# Fitting a helical minibinder to a DUF6155 family protein

The surface this binder covers has two main parts: a loop that mixes charged side chains with proline and leucine, and a helix end that carries acidic and aromatic residues. They belong to a DUF6155 family protein from Prevotellaceae, and the binder is a minibinder of 63 residues in two helices. All structures and binding outcomes here are computed, not measured.

Target sequence: MSKATVKKLLRSMSKEDIIEMVIEMYDARKEAKEYLEYYANPNENGKLEEYKDIICAEFYPEGRRLPKARLSVCRKAVADFKKLKPSADALAELMLSYMENAIEFTHDFGDMSEQYYVSVEGNFAKTVEFIAKNGLWEKFDKRLQQCVSWASVCGYGFADGIDDIYEEARHRIVGE

Starting binder: QSEEDREFEQFLNLLKKFFNRLIRMAESGKMSPEEVARKIDIFAQLAENAIEYFEERERRRRR

Folding the sequences together gives this model.
């Protein structure tokens, strides 16, 4: 089953039948309900803060909770926010907030797994590229530099990887 | 019992890791006064969380 097949079906349906199908989805799936409610009454800043709080709690939770540092939870939060089609500014903010938390965490506590460093490095590359592509460099550059500084004391090639990603993008934007 | 002991040990281990790294970074002279202050605030919050955890565990054991 493909998107093209689904589109062909939808084009054959009446508007009223499509509405009924969407309402059935709203009732059947939590994710569909949340998406449709947001679409009907957008609150980009509220959603941004909600997802930032989810990410922050993985690394620097309040109260009697231990940090779990589950990267999959953080990646899902970013992916879910992206599905709401936020502004580039808001998506960049969430992506960078994730990187700041994950990089500061290993700076503060050290000794994460190889998988942790590989995953964070990959997501940092995506974040830097998104910021560069969307003309947001000046707004976020200082925070990107802070990530590089935090990573600089980490081993396993992480320091070099993060620095290389940042410098390659900076050269493209600012010039050498 | 052993789960609570493991969790408390994890809190203590996090405090130890953070403190040791903070000392090394502060001794290097590479951290600004503002960054040192921020890290001390983070350490204090983690310590408060550990104290709250310990106090709750001791209350449960008294029952």
């Amino acid at each position: 089953m493909s998107k093209a097949t689904v589109k062909k079906l939808l084009r054959s349906m009446s508007k009223e039948d499509i509405i009924e199908m969407v309402i059935e989805m709203y009732d059947a799936r939590k994710e569909a309900k949340e998406y449709l409610e947001y679409y009907a009454n957008p609150n980009e800043n509220g959603k941004l803060e909600e997802y930032k709080d989810i990410i922050c709690a993985e690394f620097y939770p309040e109260g009697r909770r231990l940090p779990k540092a589950r990267l999959s939870v953080c990646r899902k939060a970013v992916a879910d926010f992206k599905k709401l089609k936020p502004s580039a500014d808001a998506l960049a903010e969430l992506m960078l907030s994730y990187m700041e938390n994950a990089i500061e965490f290993t700076h503060d506590f050290g000794d994460m797994s190889e998988q942790y460093y590989v995953s964070v490095e990959g997501n940092f590359a995506k974040t830097v590229e998104f910021i560069a592509k969307n003309g947001l460099w000046e707004k976020f550059d200082k925070r990107l530099q802070q990530c590089v500084s935090w990573a600089s004391v980490c081993g396993y090639g992480f320091a070099d990887g993060i620095d290389d990603i940042y410098e390659e993008a900076r050269h493209r934007i600012v010039g050498e | 019992q052993s789960e609570e002991d493991r969790e408390f040990e994890q809190f203590l281990n996090l405090l130890k890791k953070f403190f040791n790294r903070l000392i090394r970074m502060a001794e290097s002279g590479k951290m600004s006064p503002e960054e040192v202050a921020r890290k001390i605030d983070i350490f204090a919050q983690l310590a408060e969380n550990a104290i709250e955890y310990f106090e709750e565990r001791e209350r449960r054991r008294r029952r």

Each trial makes one or more replacements in the running best, which at first is the starting binder.

## 1. Position 56

Does E to D at position 56 give this binder better affinity than the running best has? No, predicted affinity is about equal, and E56 stays.

On the binder's second helix, E56 lies against target R64 and forms a salt bridge with it. Aspartate has the same charge but is one carbon shorter, and it keeps the contact while losing the bridge. That bridge therefore seems to contribute little.

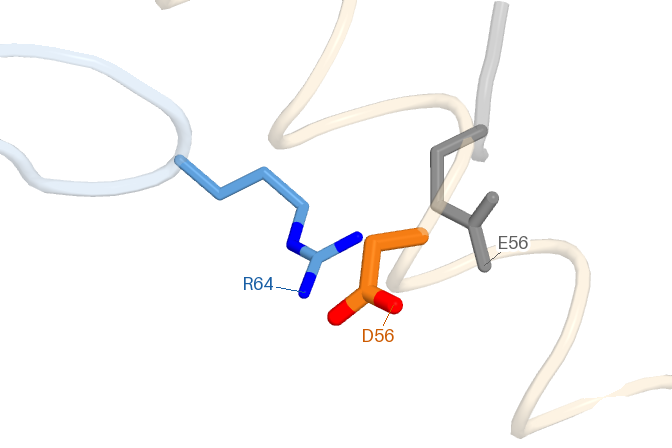
E to D at position 56 beside target R64, with the old side chain gray, the new one orange and the target residue blue. In every panel, a dashed line is a polar contact in that particular model; the description keeps to bonds found in a majority of the models.

## 2. Position 38

For binding, is R to F at position 38 an upgrade or a downgrade? A predicted downgrade, so R38 remains.

Binder R38, on the second helix, makes a salt bridge with target E104. With phenylalanine, the binder cannot be placed reliably on the target. A likely cause is that a nonpolar ring offers nothing to an acidic partner.

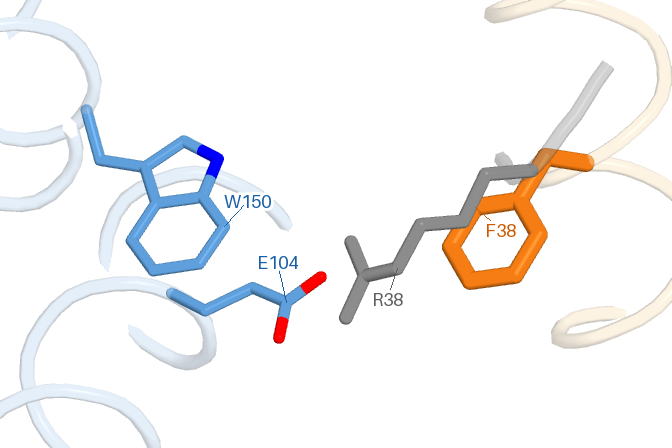
R to F at position 38, with target E104 and W150.

## 3. Position 18

Does F to T at position 18 improve recognition of the target? No, modelled recognition worsens, and the replacement is dropped.

F18, on the binder's first helix, rests against target D108 and F109. The threonine variant yields no trustworthy complex, so its contacts are unknown. Threonine branches next to the backbone and tends to sit poorly in helices, which may matter here.

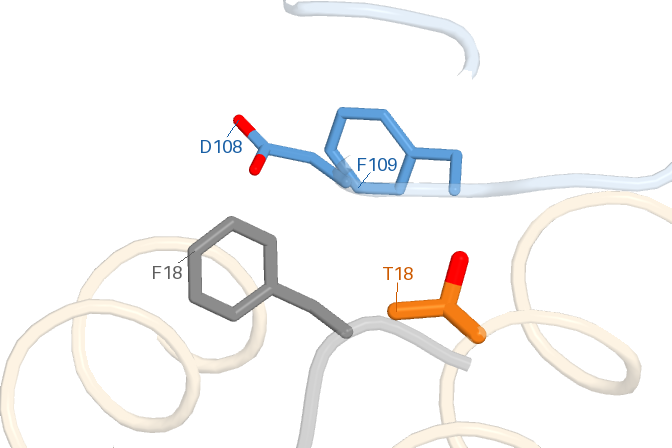
F to T at position 18, with target D108 and F109.

## 4. Position 25

Suppose someone changes M to Y at position 25. Is that an upgrade for binding? Yes, a predicted upgrade, and it becomes the running best.

On the first helix, binder M25 touches target H107. Tyrosine keeps that contact, reaches target V153 and hydrogen-bonds to the H107 backbone. A broad ring tipped with a hydroxyl seems well suited to this partly polar spot. Nearby, binder K17 gains a salt bridge with target D111, and binder R21 trades contact with target G110 for D108.

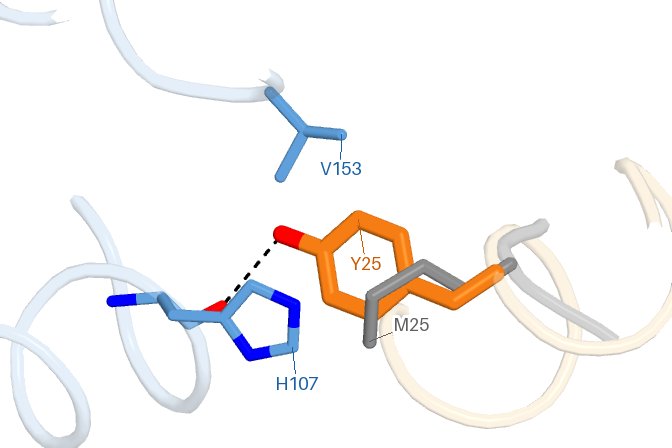
M to Y at position 25, with target H107 and V153.

## 5. Position 49

Can you tell me what N to L at position 49 does to affinity? It lowers the predicted affinity, so N49 stays.

From the second helix, binder N49 hydrogen-bonds to the backbone of target P61 and G63. Leucine is similar in size but its side chain cannot form such bonds, and no dependable binding arrangement emerges. The loop's exposed backbone probably needs a polar partner.

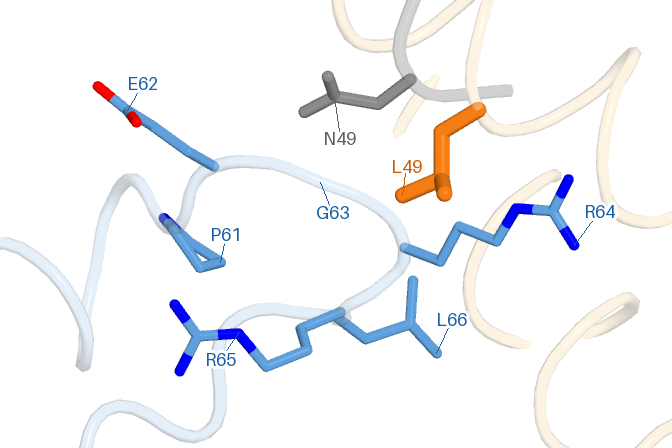
N to L at position 49, with the target loop from P61 to L66.

## 6. Position 25

Does Y to L at position 25 give better affinity than the running best has? No, computed affinity is poorer, and Y25 is kept.

Leucine still touches target H107 and V153 but loses the hydrogen bond to the H107 backbone. Binder K17 also loses its salt bridge with target D111, although binder R21 gains a bond to the backbone of target V153. The comparison suggests that tyrosine supplies more than nonpolar contact.

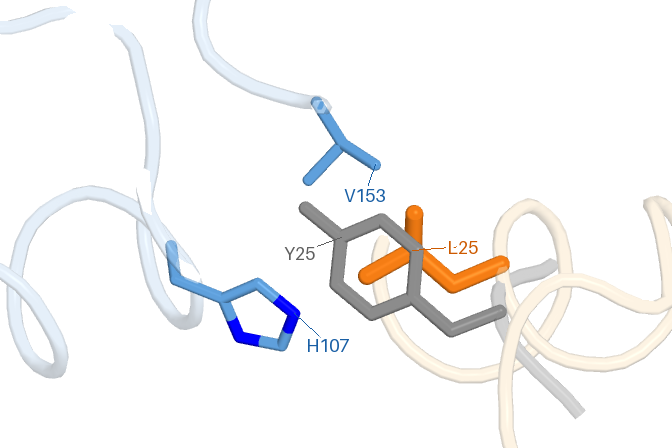
Y to L at position 25, with target H107 and V153.

## 7. Position 25

Is Y to P at position 25 an upgrade or a downgrade for binding? A downgrade in the prediction, and Y25 again stays.

Proline cannot reproduce tyrosine's hydrogen bond to target H107, and it lacks the backbone NH that a helix relies on. The modelled complex is too uncertain to read, but a distorted first helix is a plausible explanation.

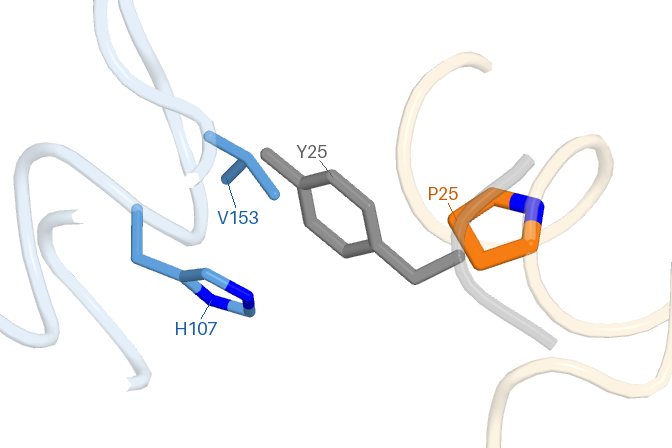
Y to P at position 25, with target H107 and V153.

## 8. Positions 14 and 25

Do L to I at position 14 and Y to M at position 25 improve recognition? No, predicted recognition worsens greatly, and neither is kept.

Binder L14, on the first helix, spans target P67 in the loop and F109 at the helix end. The variant has no reliable placement. Returning to methionine undoes the gain of trial 4, and isoleucine's branch near the backbone may add a poor fit, though it is not tested alone.

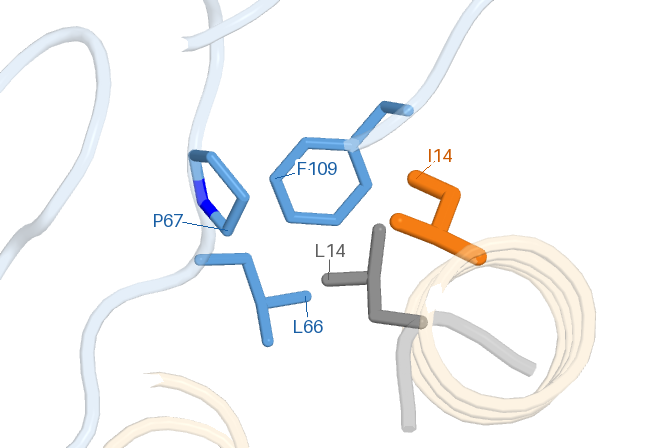
L to I at position 14, with target L66, P67 and F109.

## 9. Positions 1 and 54

Suppose we change Q to M at position 1 and F to W at position 54. Is that an upgrade? Yes, binding is predicted to improve, and both enter the running best.

Position 1 lies at the binder's tip and position 54 on its second helix. Neither holds a lasting contact with the target, before or after. The contacts do not explain this gain, and neither replacement can be credited separately.

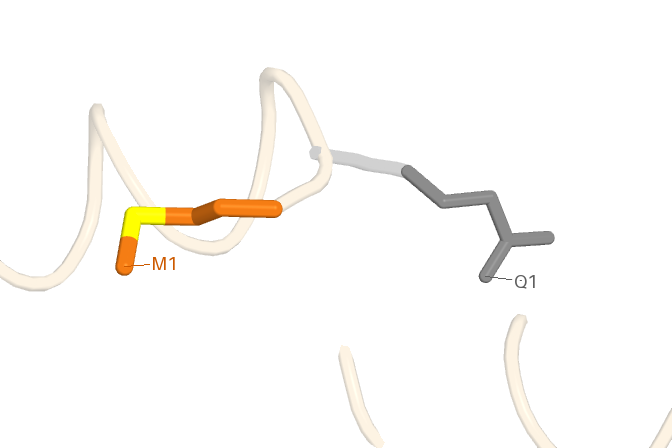
Q to M at position 1, with the old binder laid onto the new pose and no target residue near enough to draw.

## 10. Position 18

What does F to G at position 18 do to affinity? It raises the computed affinity, and G18 is carried forward.

Glycine only grazes target D108 and F109, where the ring used to rest. Other binder residues gain contacts: F11 with target P67, L14 with target F105, and K17 with target F109. Some contacts with target L66 and R64 disappear.

Removing the side chain may let the first helix settle differently against the target, despite glycine's usual cost to a helix. Threonine's branch might obstruct that settling, though it was tried in an earlier design.

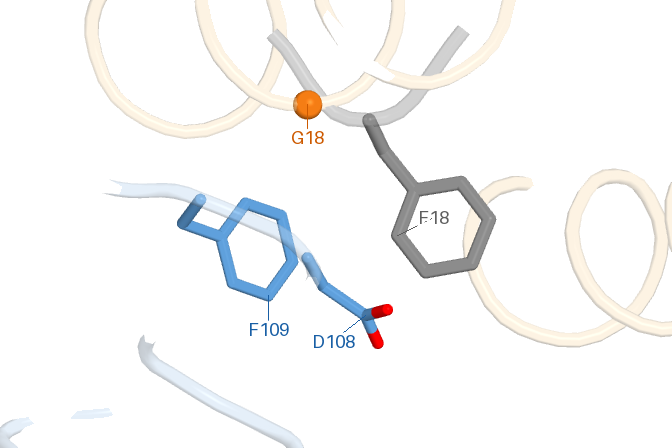
F to G at position 18, with target D108 and F109.

## 11. Position 11

Does F to L at position 11 give better affinity than the running best has? No, poorer affinity is predicted, so F11 stays.

On the first helix, binder F11 covers target L66 and P67, while leucine reaches only L66. Aromatic rings often stack well against proline, and a smaller aliphatic side chain seems unable to substitute here.

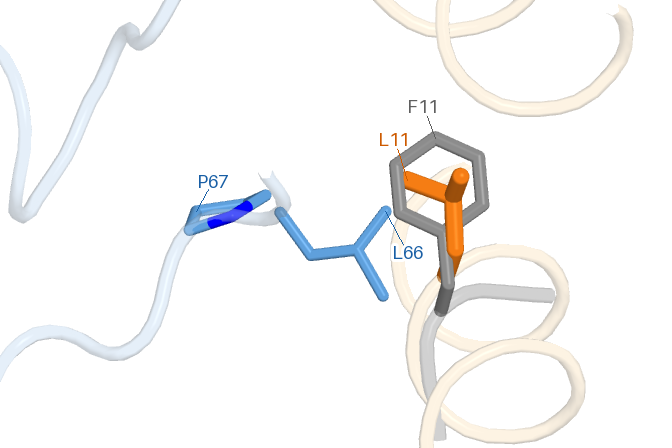
F to L at position 11, with target L66 and P67.

## 12. Position 11

For binding, is F to Y at position 11 an upgrade or a downgrade? A large predicted downgrade, and it is discarded.

Tyrosine holds on to target L66 but loses P67. Binder K17 also parts from target F109, and binder N49 from target E62. Since the only addition is a hydroxyl, the site may lack room for it or make it costly to bury.

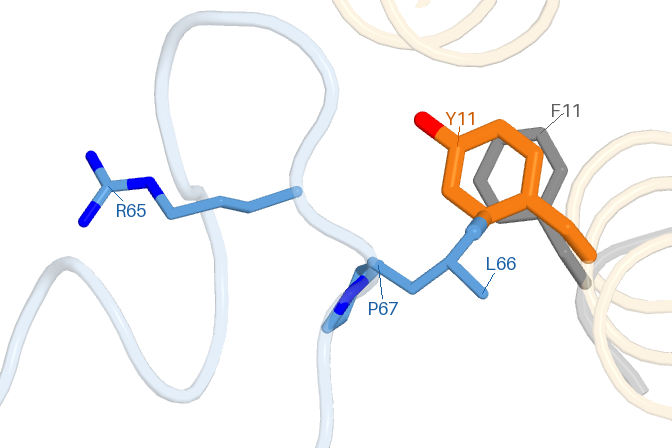
F to Y at position 11, with target R65, L66 and P67.

## 13. Positions 11 and 53

Do F to M at position 11 and Y to H at position 53 improve recognition? No, modelled recognition is far worse, and the running best stands.

Binder M11 touches target R65 and L66 but gives up P67. On the second helix, binder Y53 lies against target L66, whereas histidine merely brushes target R64. Both changes may loosen the hold on the loop, and their shares cannot be separated.

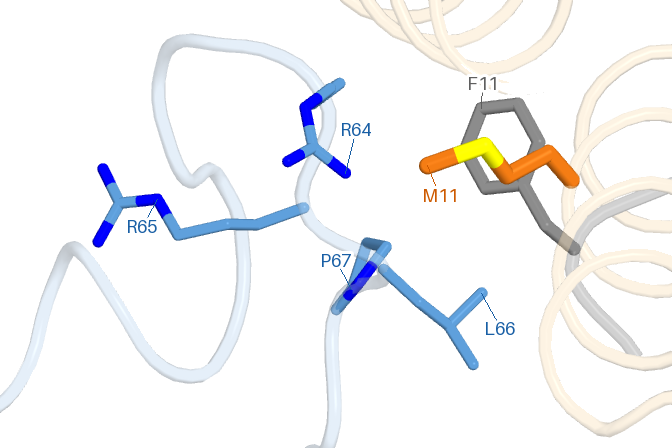
F to M at position 11, with target R64, R65, L66 and P67.

## 14. Positions 17, 45 and 53

Suppose we combine K to N at position 17, Q to R at position 45 and Y to R at position 53. Is that an upgrade? Yes, binding is expected to improve, and all three join the running best.

On the first helix, binder N17 hydrogen-bonds to target D111, where lysine touched target F109. Binder R53 keeps the contact with target L66, lies along target R64 and bonds to its backbone. Binder N49 adds a bond to the backbone of target R65, while position 45, on the second helix, has no persistent contact in either form. The added hydrogen bonds plausibly help, but the gain belongs to the group.

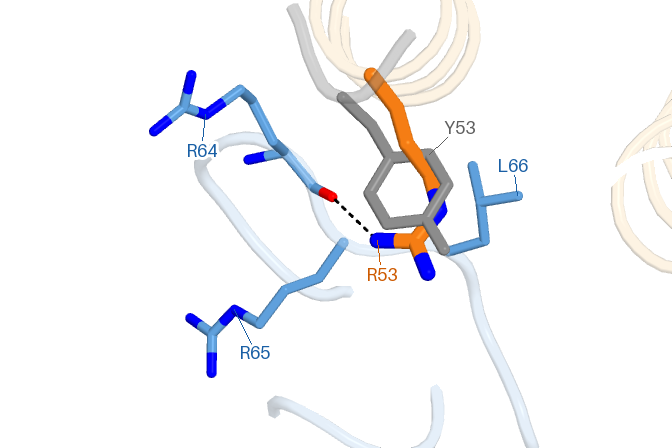
Y to R at position 53, with target R64, R65 and L66.

## 15. Positions 11, 15 and 55

What do F to Y at position 11, L to F at position 15 and E to I at position 55 do to affinity? They lower the predicted affinity sharply, and none is kept.

Binder Y11 bonds to the backbone of target R64 and L66 but leaves P67. Positions 15 and 55, on the first and second helices, make no regular target contact before or after. New polar contacts appear elsewhere, yet binder L14, F43 and L46 lose target F105, D108 and Y60, respectively. Extra hydrogen bonds apparently need not repay lost packing.

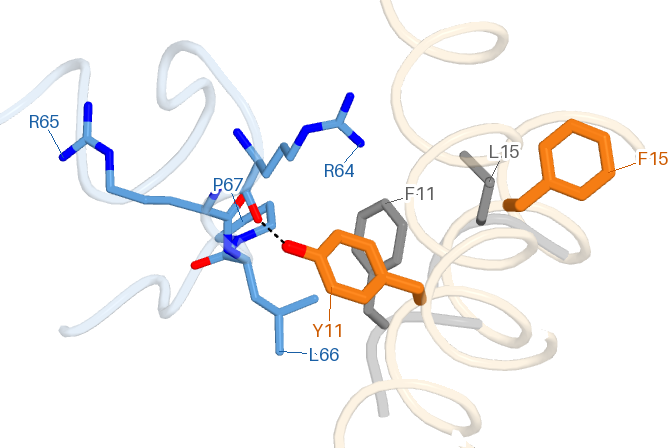
F to Y at position 11 and L to F at position 15, with target R64 through P67.

## 16. Positions 15, 47 and 48

Do L to F at position 15, A to T at position 47 and E to R at position 48 give better affinity than the running best has? No, computed affinity is much poorer, and all are dropped.

None of these positions steadily touches the target in either form. Binder N49, just beyond 47 and 48 on the second helix, loses target E62 and its bond to the R65 backbone, while binder R45 gains a bond to the backbone of target P61. Altered packing within the binder could be responsible, but the contacts leave the cause open.

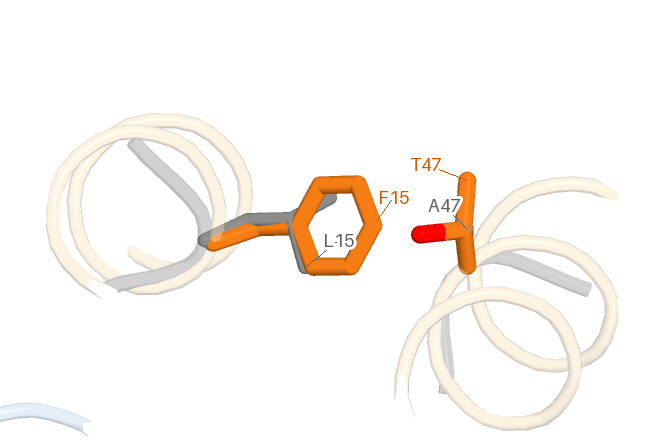
L to F at position 15 and A to T at position 47, with no target residue near enough to draw.

## 17. Positions 11, 15 and 23

Are F to Y at position 11, L to F at position 15 and I to T at position 23 together an upgrade or a downgrade? A large downgrade in predicted binding, so nothing is carried forward.

Of these first-helix residues, only F11 consistently meets the target, at L66 and P67. The variant cannot be positioned with confidence. Tyrosine at 11 is harmful alone in trial 12, making it a suspect, though the others may contribute.

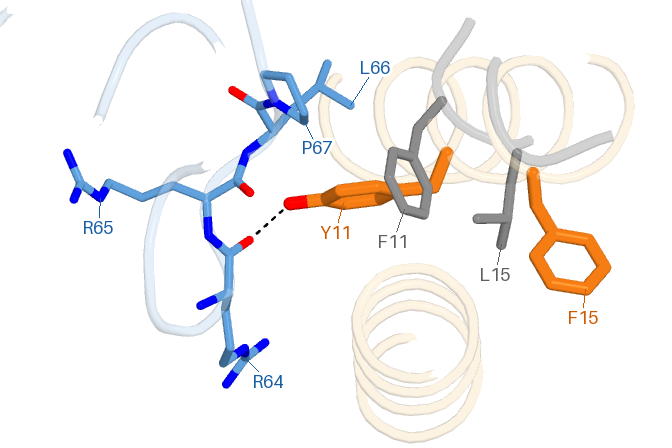
F to Y at position 11 and L to F at position 15, with target R64, R65, L66 and P67.

## 18. Position 62

Does R to A at position 62 improve recognition? No, predicted recognition is essentially unaffected, and R62 stays.

This position lies near the end of the binder's second helix, where neither side chain maintains contact with the target. Its charge and length seem to matter little.

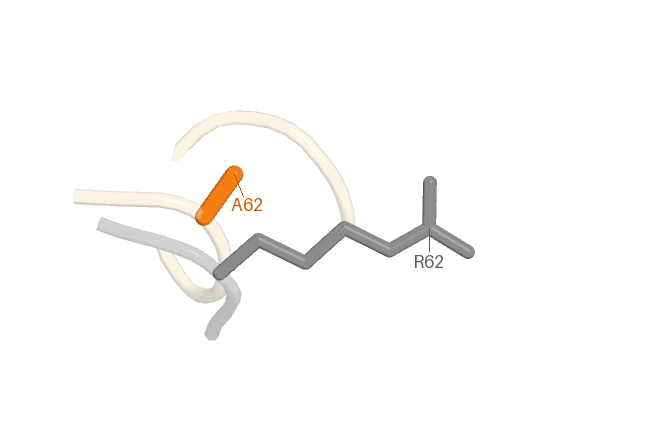
R to A at position 62, with no target residue near enough to draw.

## 19. Positions 11 and 24

Suppose someone changes F to Y at position 11 and R to G at position 24. Is that an upgrade? No, it is a large predicted downgrade, and both are discarded.

Here tyrosine retains target L66 and P67, but binder L46 loses target Y60 and P61, and binder N49 loses target E62. Position 24 has no lasting target contact either way. Accommodating the hydroxyl may disturb the fit along the loop, and glycine may weaken the first helix.

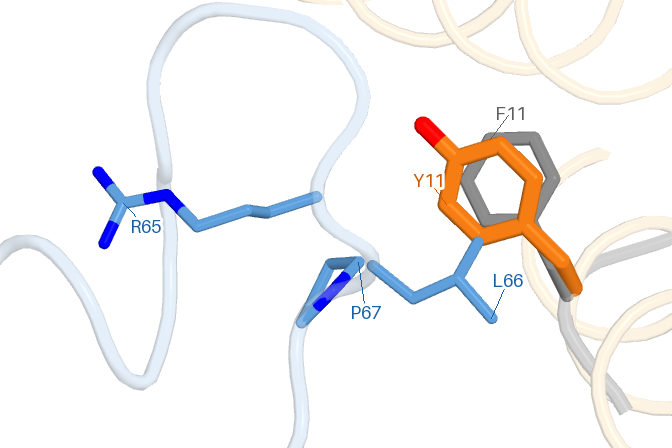
F to Y at position 11, with target R65, L66 and P67.

## What the target wants

The overall best is the design from trial 14, predicted to bind far better than the start. It carries M1, N17, G18, Y25, R45, R53 and W54.

Final binder: MSEEDREFEQFLNLLKNGFNRLIRYAESGKMSPEEVARKIDIFARLAENAIERWEERERRRRR

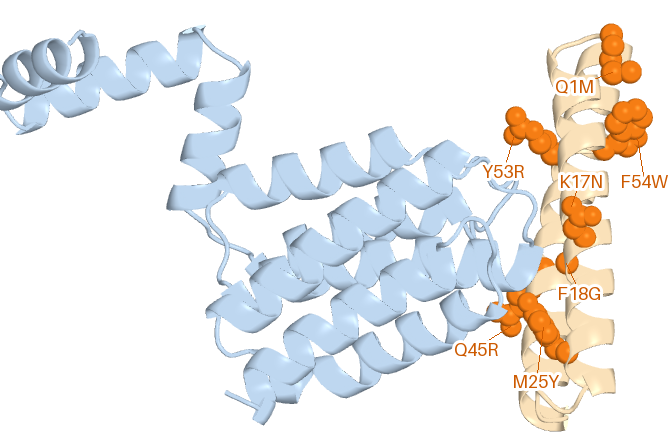
The final complex, with the target pale blue, the binder pale orange and the side chains that differ from the start as orange spheres.

Along the target's loop, the predictions favor nonpolar packing alongside hydrogen bonds to the backbone. Binder F11 covers target L66 and P67, binder L14 links target P67 to F105 and F109, and binder I42 and L46 meet target Y60. The backbone bonds come from a small amide at binder position 49 and a long arginine at 53, the latter supported only as part of a group.

At the target's helix end, they favor tyrosine at binder position 25, which joins binder R21 in bonding to the backbone of target H107, and glycine at 18. Binder F43 supplies a ring against target D108 and F109. The target's acids take positive or polar partners, with binder K39 at E104 and D108, and binder N17 at D111. Arginine is also preferred to phenylalanine at 38, although its salt bridge is absent from the final interface.

The predictions argue against leucine and especially tyrosine at binder position 11, threonine at 18, methionine, leucine or proline at 25, and leucine at 49. Phenylalanine at 15 is suspect, but is never tested alone. Above all, they favor polar contacts that leave the packing around target L66, P67 and F109 intact.